The target is a NADAR family protein from Bacteroidota.

Target sequence: MSIWFKKVKEEYGWMGNMAPYPIKFDGKVWLTSEALFQGMRYDVVGIKEIIRSEKSPMGAKMKAKKFKDQMVVVPMSAEDVENMRKCVRMKFDQHPELKKELMKTKGVFIYEDIGNRNGERHKFWGAKKISENEGDGQNMMGKILMELRDEYLME

Starting minibinder sequence: MITLDDIEALIRAYGDDELSEEFEEAFDNVLDALDEGSESQAELEAAFEDFREVVAERLAERRR

Here is the predicted structure of the unmutated complex.
Amino acid sequence: MSIWFKKVKEEYGWMGNMAPYPIKFDGKVWLTSEALFQGMRYDVVGIKEIIRSEKSPMGAKMKAKKFKDQMVVVPMSAEDVENMRKCVRMKFDQHPELKKELMKTKGVFIYEDIGNRNGERHKFWGAKKISENEGDGQNMMGKILMELRDEYLME
Amino acid sequence: MITLDDIEALIRAYGDDELSEEFEEAFDNVLDALDEGSESQAELEAAFEDFREVVAERLAERRR
Repeated sequence: MSIWFKKVKEEYGWMGNMAPYPIKFDGKVWLTSEALFQGMRYDVVGIKEIIRSEKSPMGAKMKAKKFKDQMVVVPMSAEDVENMRKCVRMKFDQHPELKKELMKTKGVFIYEDIGNRNGERHKFWGAKKISENEGDGQNMMGKILMELRDEYLME
Repeated sequence: MITLDDIEALIRAYGDDELSEEFEEAFDNVLDALDEGSESQAELEAAFEDFREVVAERLAERRR
């Protein structure tokens, strides 16, 4: 059995970065791990604040896209992936109910289901579903979640 | 030509309400098409129209 997380409102939607689980970081509140992740791609406080001020994760992505020429992290680089690990860890550390639910998935493979998305970046972070236990993509989000789960299980 | 401002206007019209997978996919697809540049102009226009239709359908559903 494998988990394929996709919709915020569905079972396992809490695994996704668009889910409304706020993160406190550096004295400020970010409404989603998506917003924090996008903000971490910039070093200018003004740009971080513009992204953080968005009421929705899609607004945060939109504002980040507007400033992409000022990005200090190369998308999908090792630094970008490490930033995603940090955002995801903070999310689960700060929401014990999610940490507990993640630990319950012990031994189950986790995929981010990219659905009908076509851009190359989606196969980096997630996978296109081929079958219940097989995906086409690097699935970095699923790998990050499984790494974090396994760390929690060894505590 | 379709720009980030056109996409932002649709997000603002939709508001900060509930996300749906259909909305998220359409949004991501228009952003992807925009990143590909002028080589994909027809694809960008199709993706934007799909996004606009999703927004319109969601707004119509909320009026019920």

All structures here are predicted, and all changes in binding are computed rather than measured.

## Step 1: L19→Q

L19→Q leaves predicted binding about the same. In the loop between the binder's first two helices, leucine rests against target P57, whereas glutamine only grazes target K9, M18 and P57. That leucine contact seems to contribute little, and the starting design remains the running best.

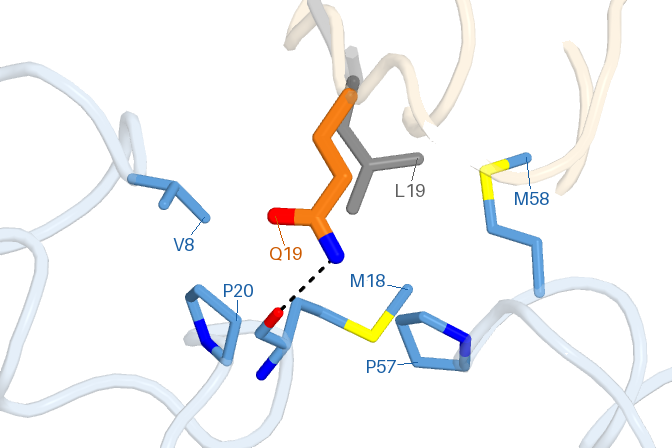
L19→Q near target M18, P57 and M58, with the old side chain gray, the new one orange and target residues blue. Throughout, dashed lines are the polar contacts of just the one model drawn; the text follows the consensus of the predictions, so the two can differ.

## Step 2: E18→D

With E18→D, the design is expected to bind about as well as before. The shorter loop residue keeps the salt bridge to target K9 but loses its packing there, and binder D16 leaves target K55. Charge may matter more here than reach. The substitution is not kept.

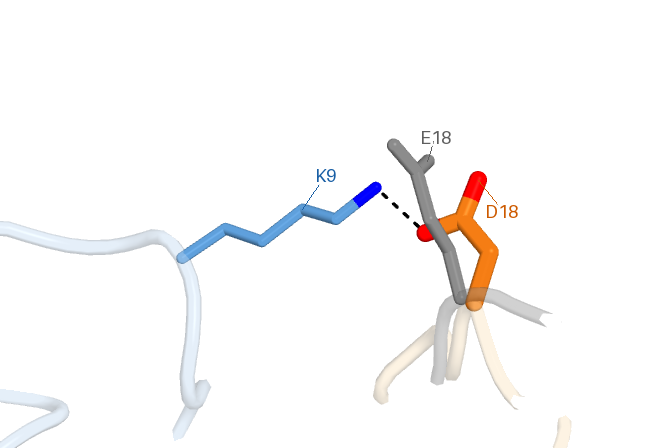
E18→D beside target K9.

## Step 3: E8→R

E8→R makes a much poorer predicted binder and is dropped. The helix 1 glutamate lies against target M62 and forms salt bridges with target K63 and K66. The variant cannot be placed reliably, so its contacts are unknown, but repulsion between arginine and those lysines is a plausible cause.

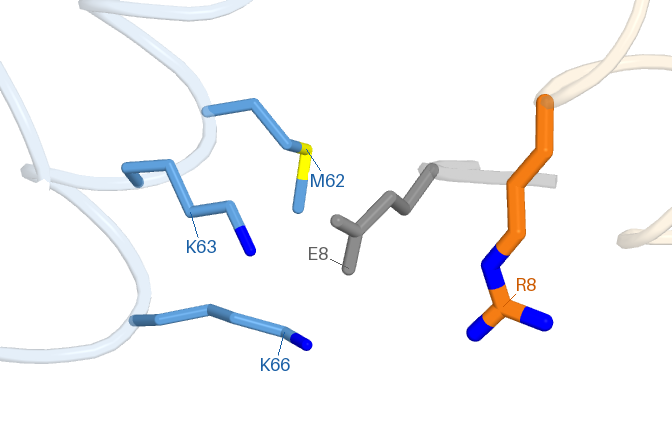
E8→R laid onto the earlier design's pose, near target M62, K63 and K66.

## Step 4: L19→P

Predicted binding is essentially unchanged by L19→P, so the running best stands. Proline moves this loop contact from target P57 to M58, while binder D16 loses target K55 and binder E25 loses its salt bridge to target K6. Position 19 appears to tolerate quite different side chains.

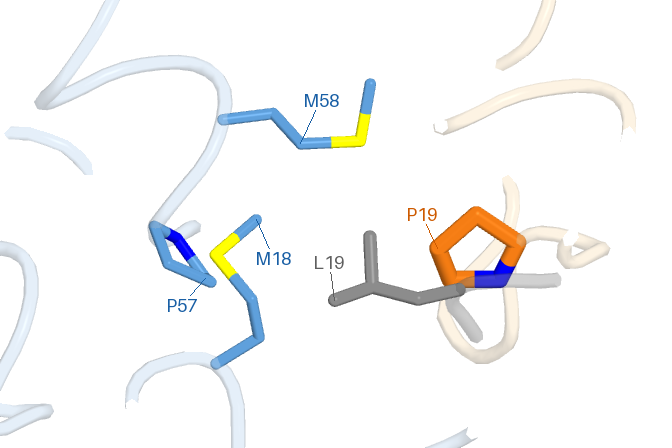
L19→P with target M18, P57 and M58.

## Step 5: D5→K, R12→Q, F27→M, D35→S

The design carrying D5→K, R12→Q, F27→M and D35→S is expected to be a weaker binder and is set aside. In helix 1, positions 5 and 12 lose their salt bridges to target K66 and E54, respectively. In helix 2, F27 spans target M58, K61 and M62, but methionine retains only M58. Serine cannot replace the salt bridges from binder D35 to target K65, K68 and R121. Any of these losses could contribute.

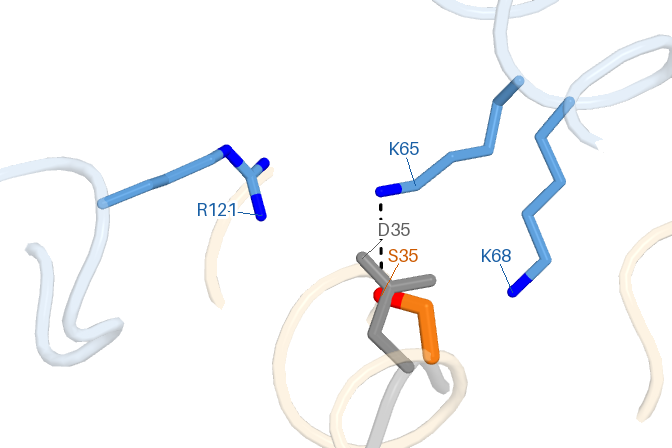
D35→S facing target K65, K68 and R121.

## Step 6: L4→F, D5→S, E18→Q, N29→L

Together, L4→F, D5→S, E18→Q and N29→L give a poorer predicted binder, and none is kept. Phenylalanine in helix 1 meets target M62, K65 and K66, just as leucine does. The binder's neutral S5 and Q18 give up salt bridges to target K66 and K9, and L29 in helix 2 loses asparagine's hydrogen bond to the target N118 backbone. Lost polar contacts may explain the result, though no substitution is isolated.

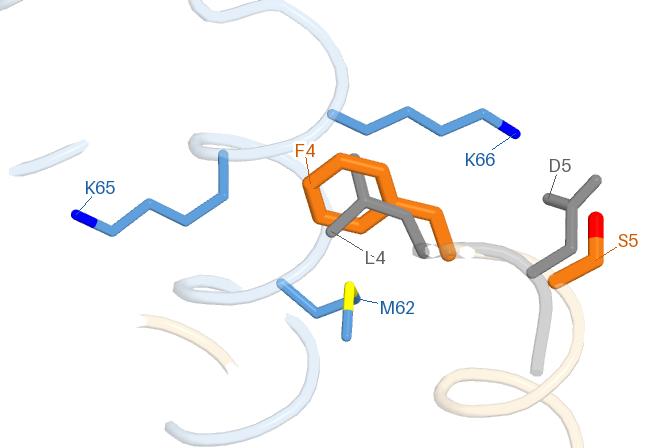
L4→F and D5→S beside target M62, K65 and K66.

## Step 7: L4→N, E21→D, E25→Q, L31→M

A weaker binder is expected from L4→N, E21→D, E25→Q and L31→M, so the set is discarded. Binder N4 keeps target M62 but loses K65 and K66. In helix 2, the shorter D21 and neutral Q25 no longer form salt bridges with target R117, and Q25 also loses the bridge to target K6. Binder M31 sits more closely against target M62 and K65 than leucine does, apparently without making up the difference.

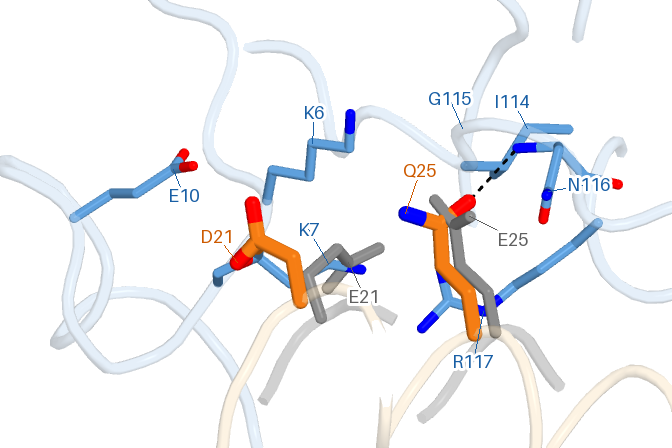
E25→Q and E21→D near target K6, K7, N116 and R117.

## Step 8: D32→M

D32→M yields a poorer predicted binder and is not adopted. This helix 2 aspartate pairs with target R121 and hydrogen-bonds to target H122 and the G119 backbone. Methionine merely leans on R121, suggesting that the site favors a compact carboxylate over hydrophobic bulk.

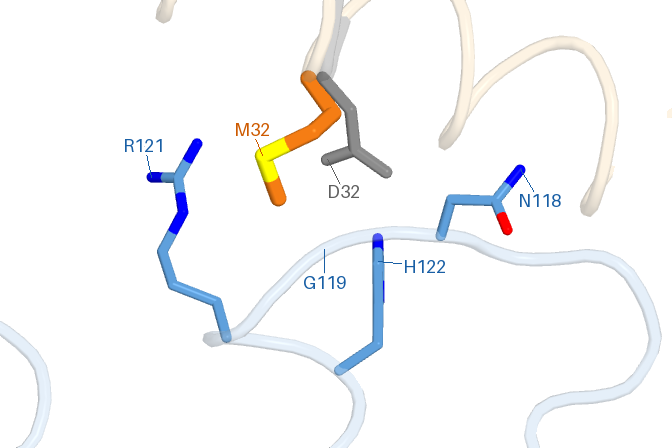
D32→M among target N118, G119, R121 and H122.

## Step 9: E8→S

The E8→S variant is expected to be a weaker binder, and glutamate stays. Serine only brushes target M62 and forms no salt bridge with target K63 or K66. Binder L4, D5 and I11 also lose contacts, so the glutamate may help seat helix 1 as a whole.

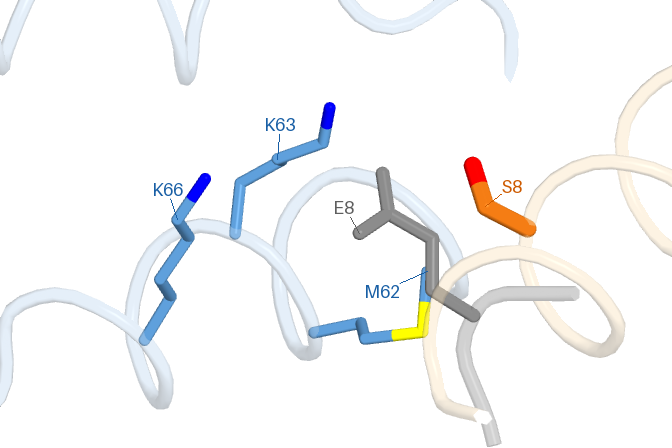
E8→S near target M62, K63 and K66.

## Step 10: E21→R

After E21→R, the design is a poorer predicted binder and is left behind. Glutamate lies along target K6 and K7 and pairs with target R117. Arginine instead reaches target V8, P20 and P57 and hydrogen-bonds to the M18 backbone. Binder E25 also loses its bridge to target K6. The new contacts seem not to repay the lost charge pairing.

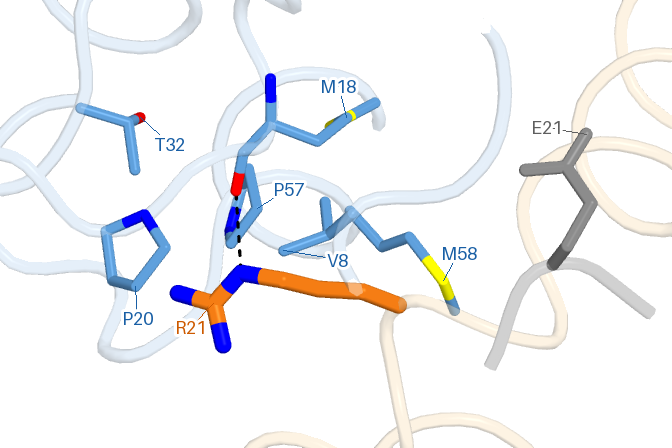
E21→R near target V8, M18, P20 and P57, with the old binder laid onto the new pose.

## Step 11: E8→Q

E8→Q is expected to produce a weaker binder and is not retained. Glutamine hydrogen-bonds to target E54 in place of glutamate's contacts with target M62, K63 and K66. Because the side chains are nearly the same size, this points to negative charge as the useful feature, consistent with the serine and arginine results.

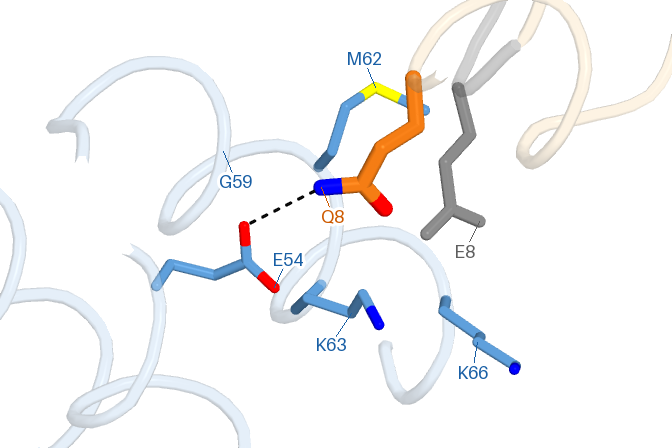
E8→Q with target E54, M62, K63 and K66.

## Step 12: F23→V

F23→V makes a much better predicted binder and becomes the running best. Either side chain at this helix 2 position touches target M58, so the contact changes lie elsewhere. Binder Y14 now meets target M58, and binder L19 and E24 meet target M18, although binder E25 loses its bridge to target K6. Removing the bulky ring may let neighboring residues settle against the methionines.

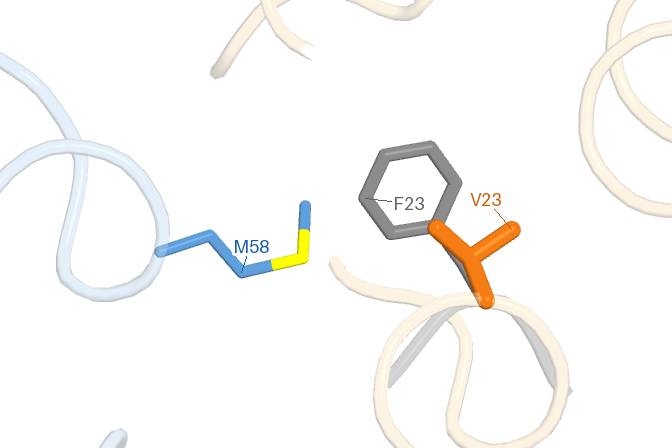
F23→V beside target M58.

## Step 13: E24→K

Adding E24→K to the V23 design gives a poorer predicted binder, so glutamate stays. The helix 2 lysine still touches target M18 and gains a hydrogen bond to the target K6 backbone. However, it replaces a salt bridge to target R117 with a nearby positive charge, which probably accounts for the decline.

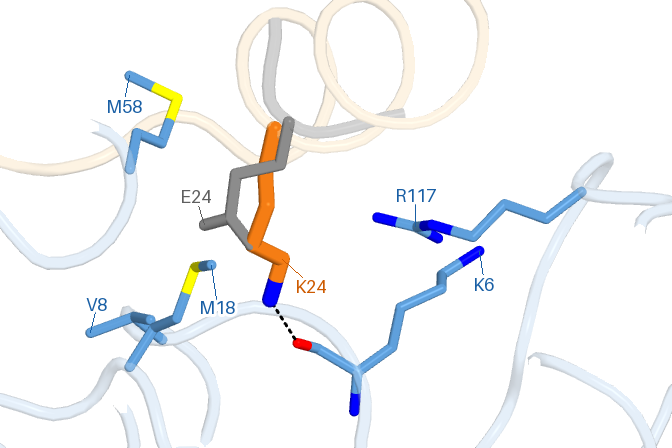
E24→K near target K6, M18 and R117.

## Step 14: D16→Q, E24→W, F27→I, N29→E

With D16→Q, E24→W, F27→I and N29→E, the design is expected to be a much weaker binder and is dropped. No dependable bound arrangement emerges. In the running best, binder D16 touches target K55, E24 pairs with target R117, F27 covers target M58, K61 and M62, and N29 skims the target loop around R117. Losing the acid at 24 or the ring at 27 could matter, but the effects cannot be separated.

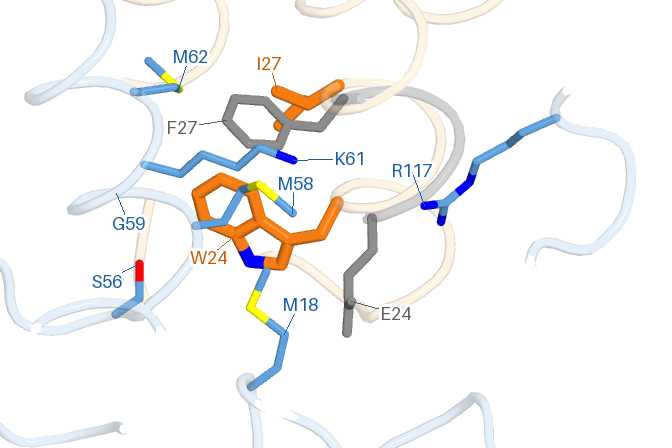
E24→W and F27→I with target M18, M58, K61, M62 and R117.

## Step 15: F27→E

A poorer predicted binder results from F27→E, which is not kept. Glutamate retains target M58 but loses the ring's contacts with target K61 and M62, and gains no salt bridge. Despite the surrounding positive charge, this spot appears to need a broad hydrophobic face.

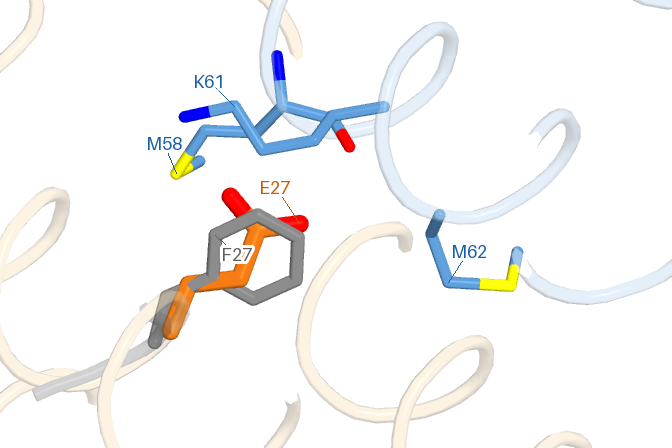
F27→E against target M58, K61 and M62.

## Step 16: D5→P, Y14→K, E22→L, E25→Q

Combining D5→P, Y14→K, E22→L and E25→Q gives a much poorer predicted binder, leaving the running best unchanged. The variant's placement is too uncertain to assign contacts. Beforehand, binder D5 and E22 hardly engage the target, whereas Y14 touches target M58 and E25 pairs with target R117. Disrupting those contacts could contribute, as could proline disturbing helix 1.

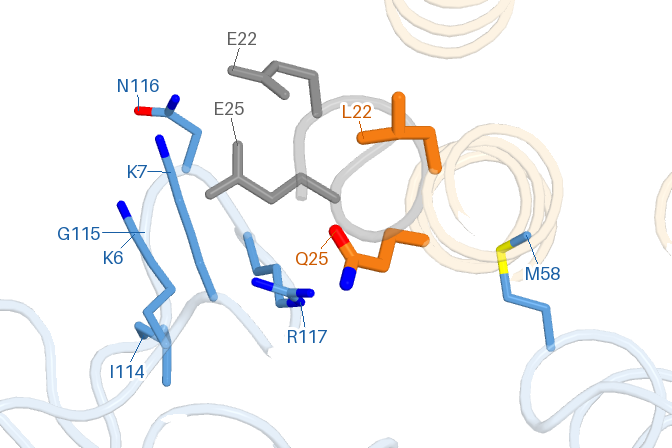
E25→Q and E22→L laid onto the earlier design's pose, near target K7, N116 and R117.

## Step 17: L10→V, I11→L, E18→D, V30→A

The design with L10→V, I11→L, E18→D and V30→A is expected to be a stronger binder and becomes the running best. In helix 1, L11 reaches target M58 as well as the M62 that isoleucine touches. Binder D18 keeps the bridge to target K9, while V10 and A30, like their predecessors, have no lasting target contact. Binder L19 gains target V8, E24 gains target M58, and N29 hydrogen-bonds to the target N116 backbone. A closer fit is plausible, but no single substitution can be credited.

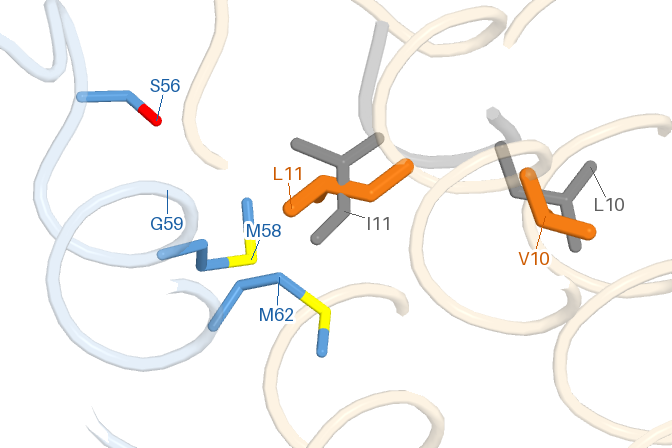
I11→L and L10→V near target M58 and M62.

## Step 18: S38→R

S38→R has no clear effect on predicted binding and is not adopted. Neither serine nor arginine at this binder loop position engages the target consistently, which probably explains why the added charge is tolerated.

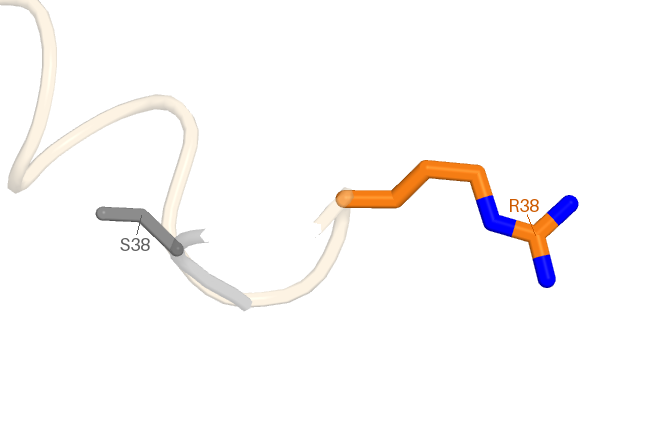
S38→R with the old binder laid onto the new pose and no target residue close enough to draw.

## The resulting design and the target's preferences

The overall best is the step 17 design, carrying L10→V, I11→L, E18→D, F23→V and V30→A. It is expected to be a much stronger binder than the starting design.

Final sequence: MITLDDIEAVLRAYGDDDLSEEVEEAFDNALDALDEGSESQAELEAAFEDFREVVAERLAERRR

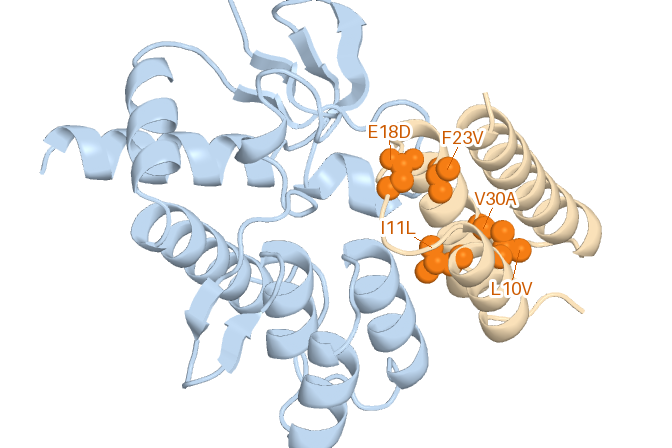
The final complex, with the target pale blue, the binder pale orange and side chains that differ from the start as orange spheres.

The predictions favor a hydrophobic center surrounded by acids. Binder L4, L11, Y14, L19, V23 and F27 cover the target's M18, M58 and M62. Size preferences are local: phenylalanine suits position 27, while valine fares far better than phenylalanine at 23.

Around that center, single substitutions support binder E8 facing target K63 and K66, E21 and E24 facing target R117, and D32 facing target G119, R121 and H122. Binder E25, D28 and D35 also form modelled salt bridges, though none is tested alone. Position 18 accepts either acid, and loop positions 19 and 38 tolerate the replacements tried.

The predictions argue against neutralizing positions 8 or 32, putting positive charge at 8, 21 or 24, or placing an acid at 27, where the target presents a nonpolar surface.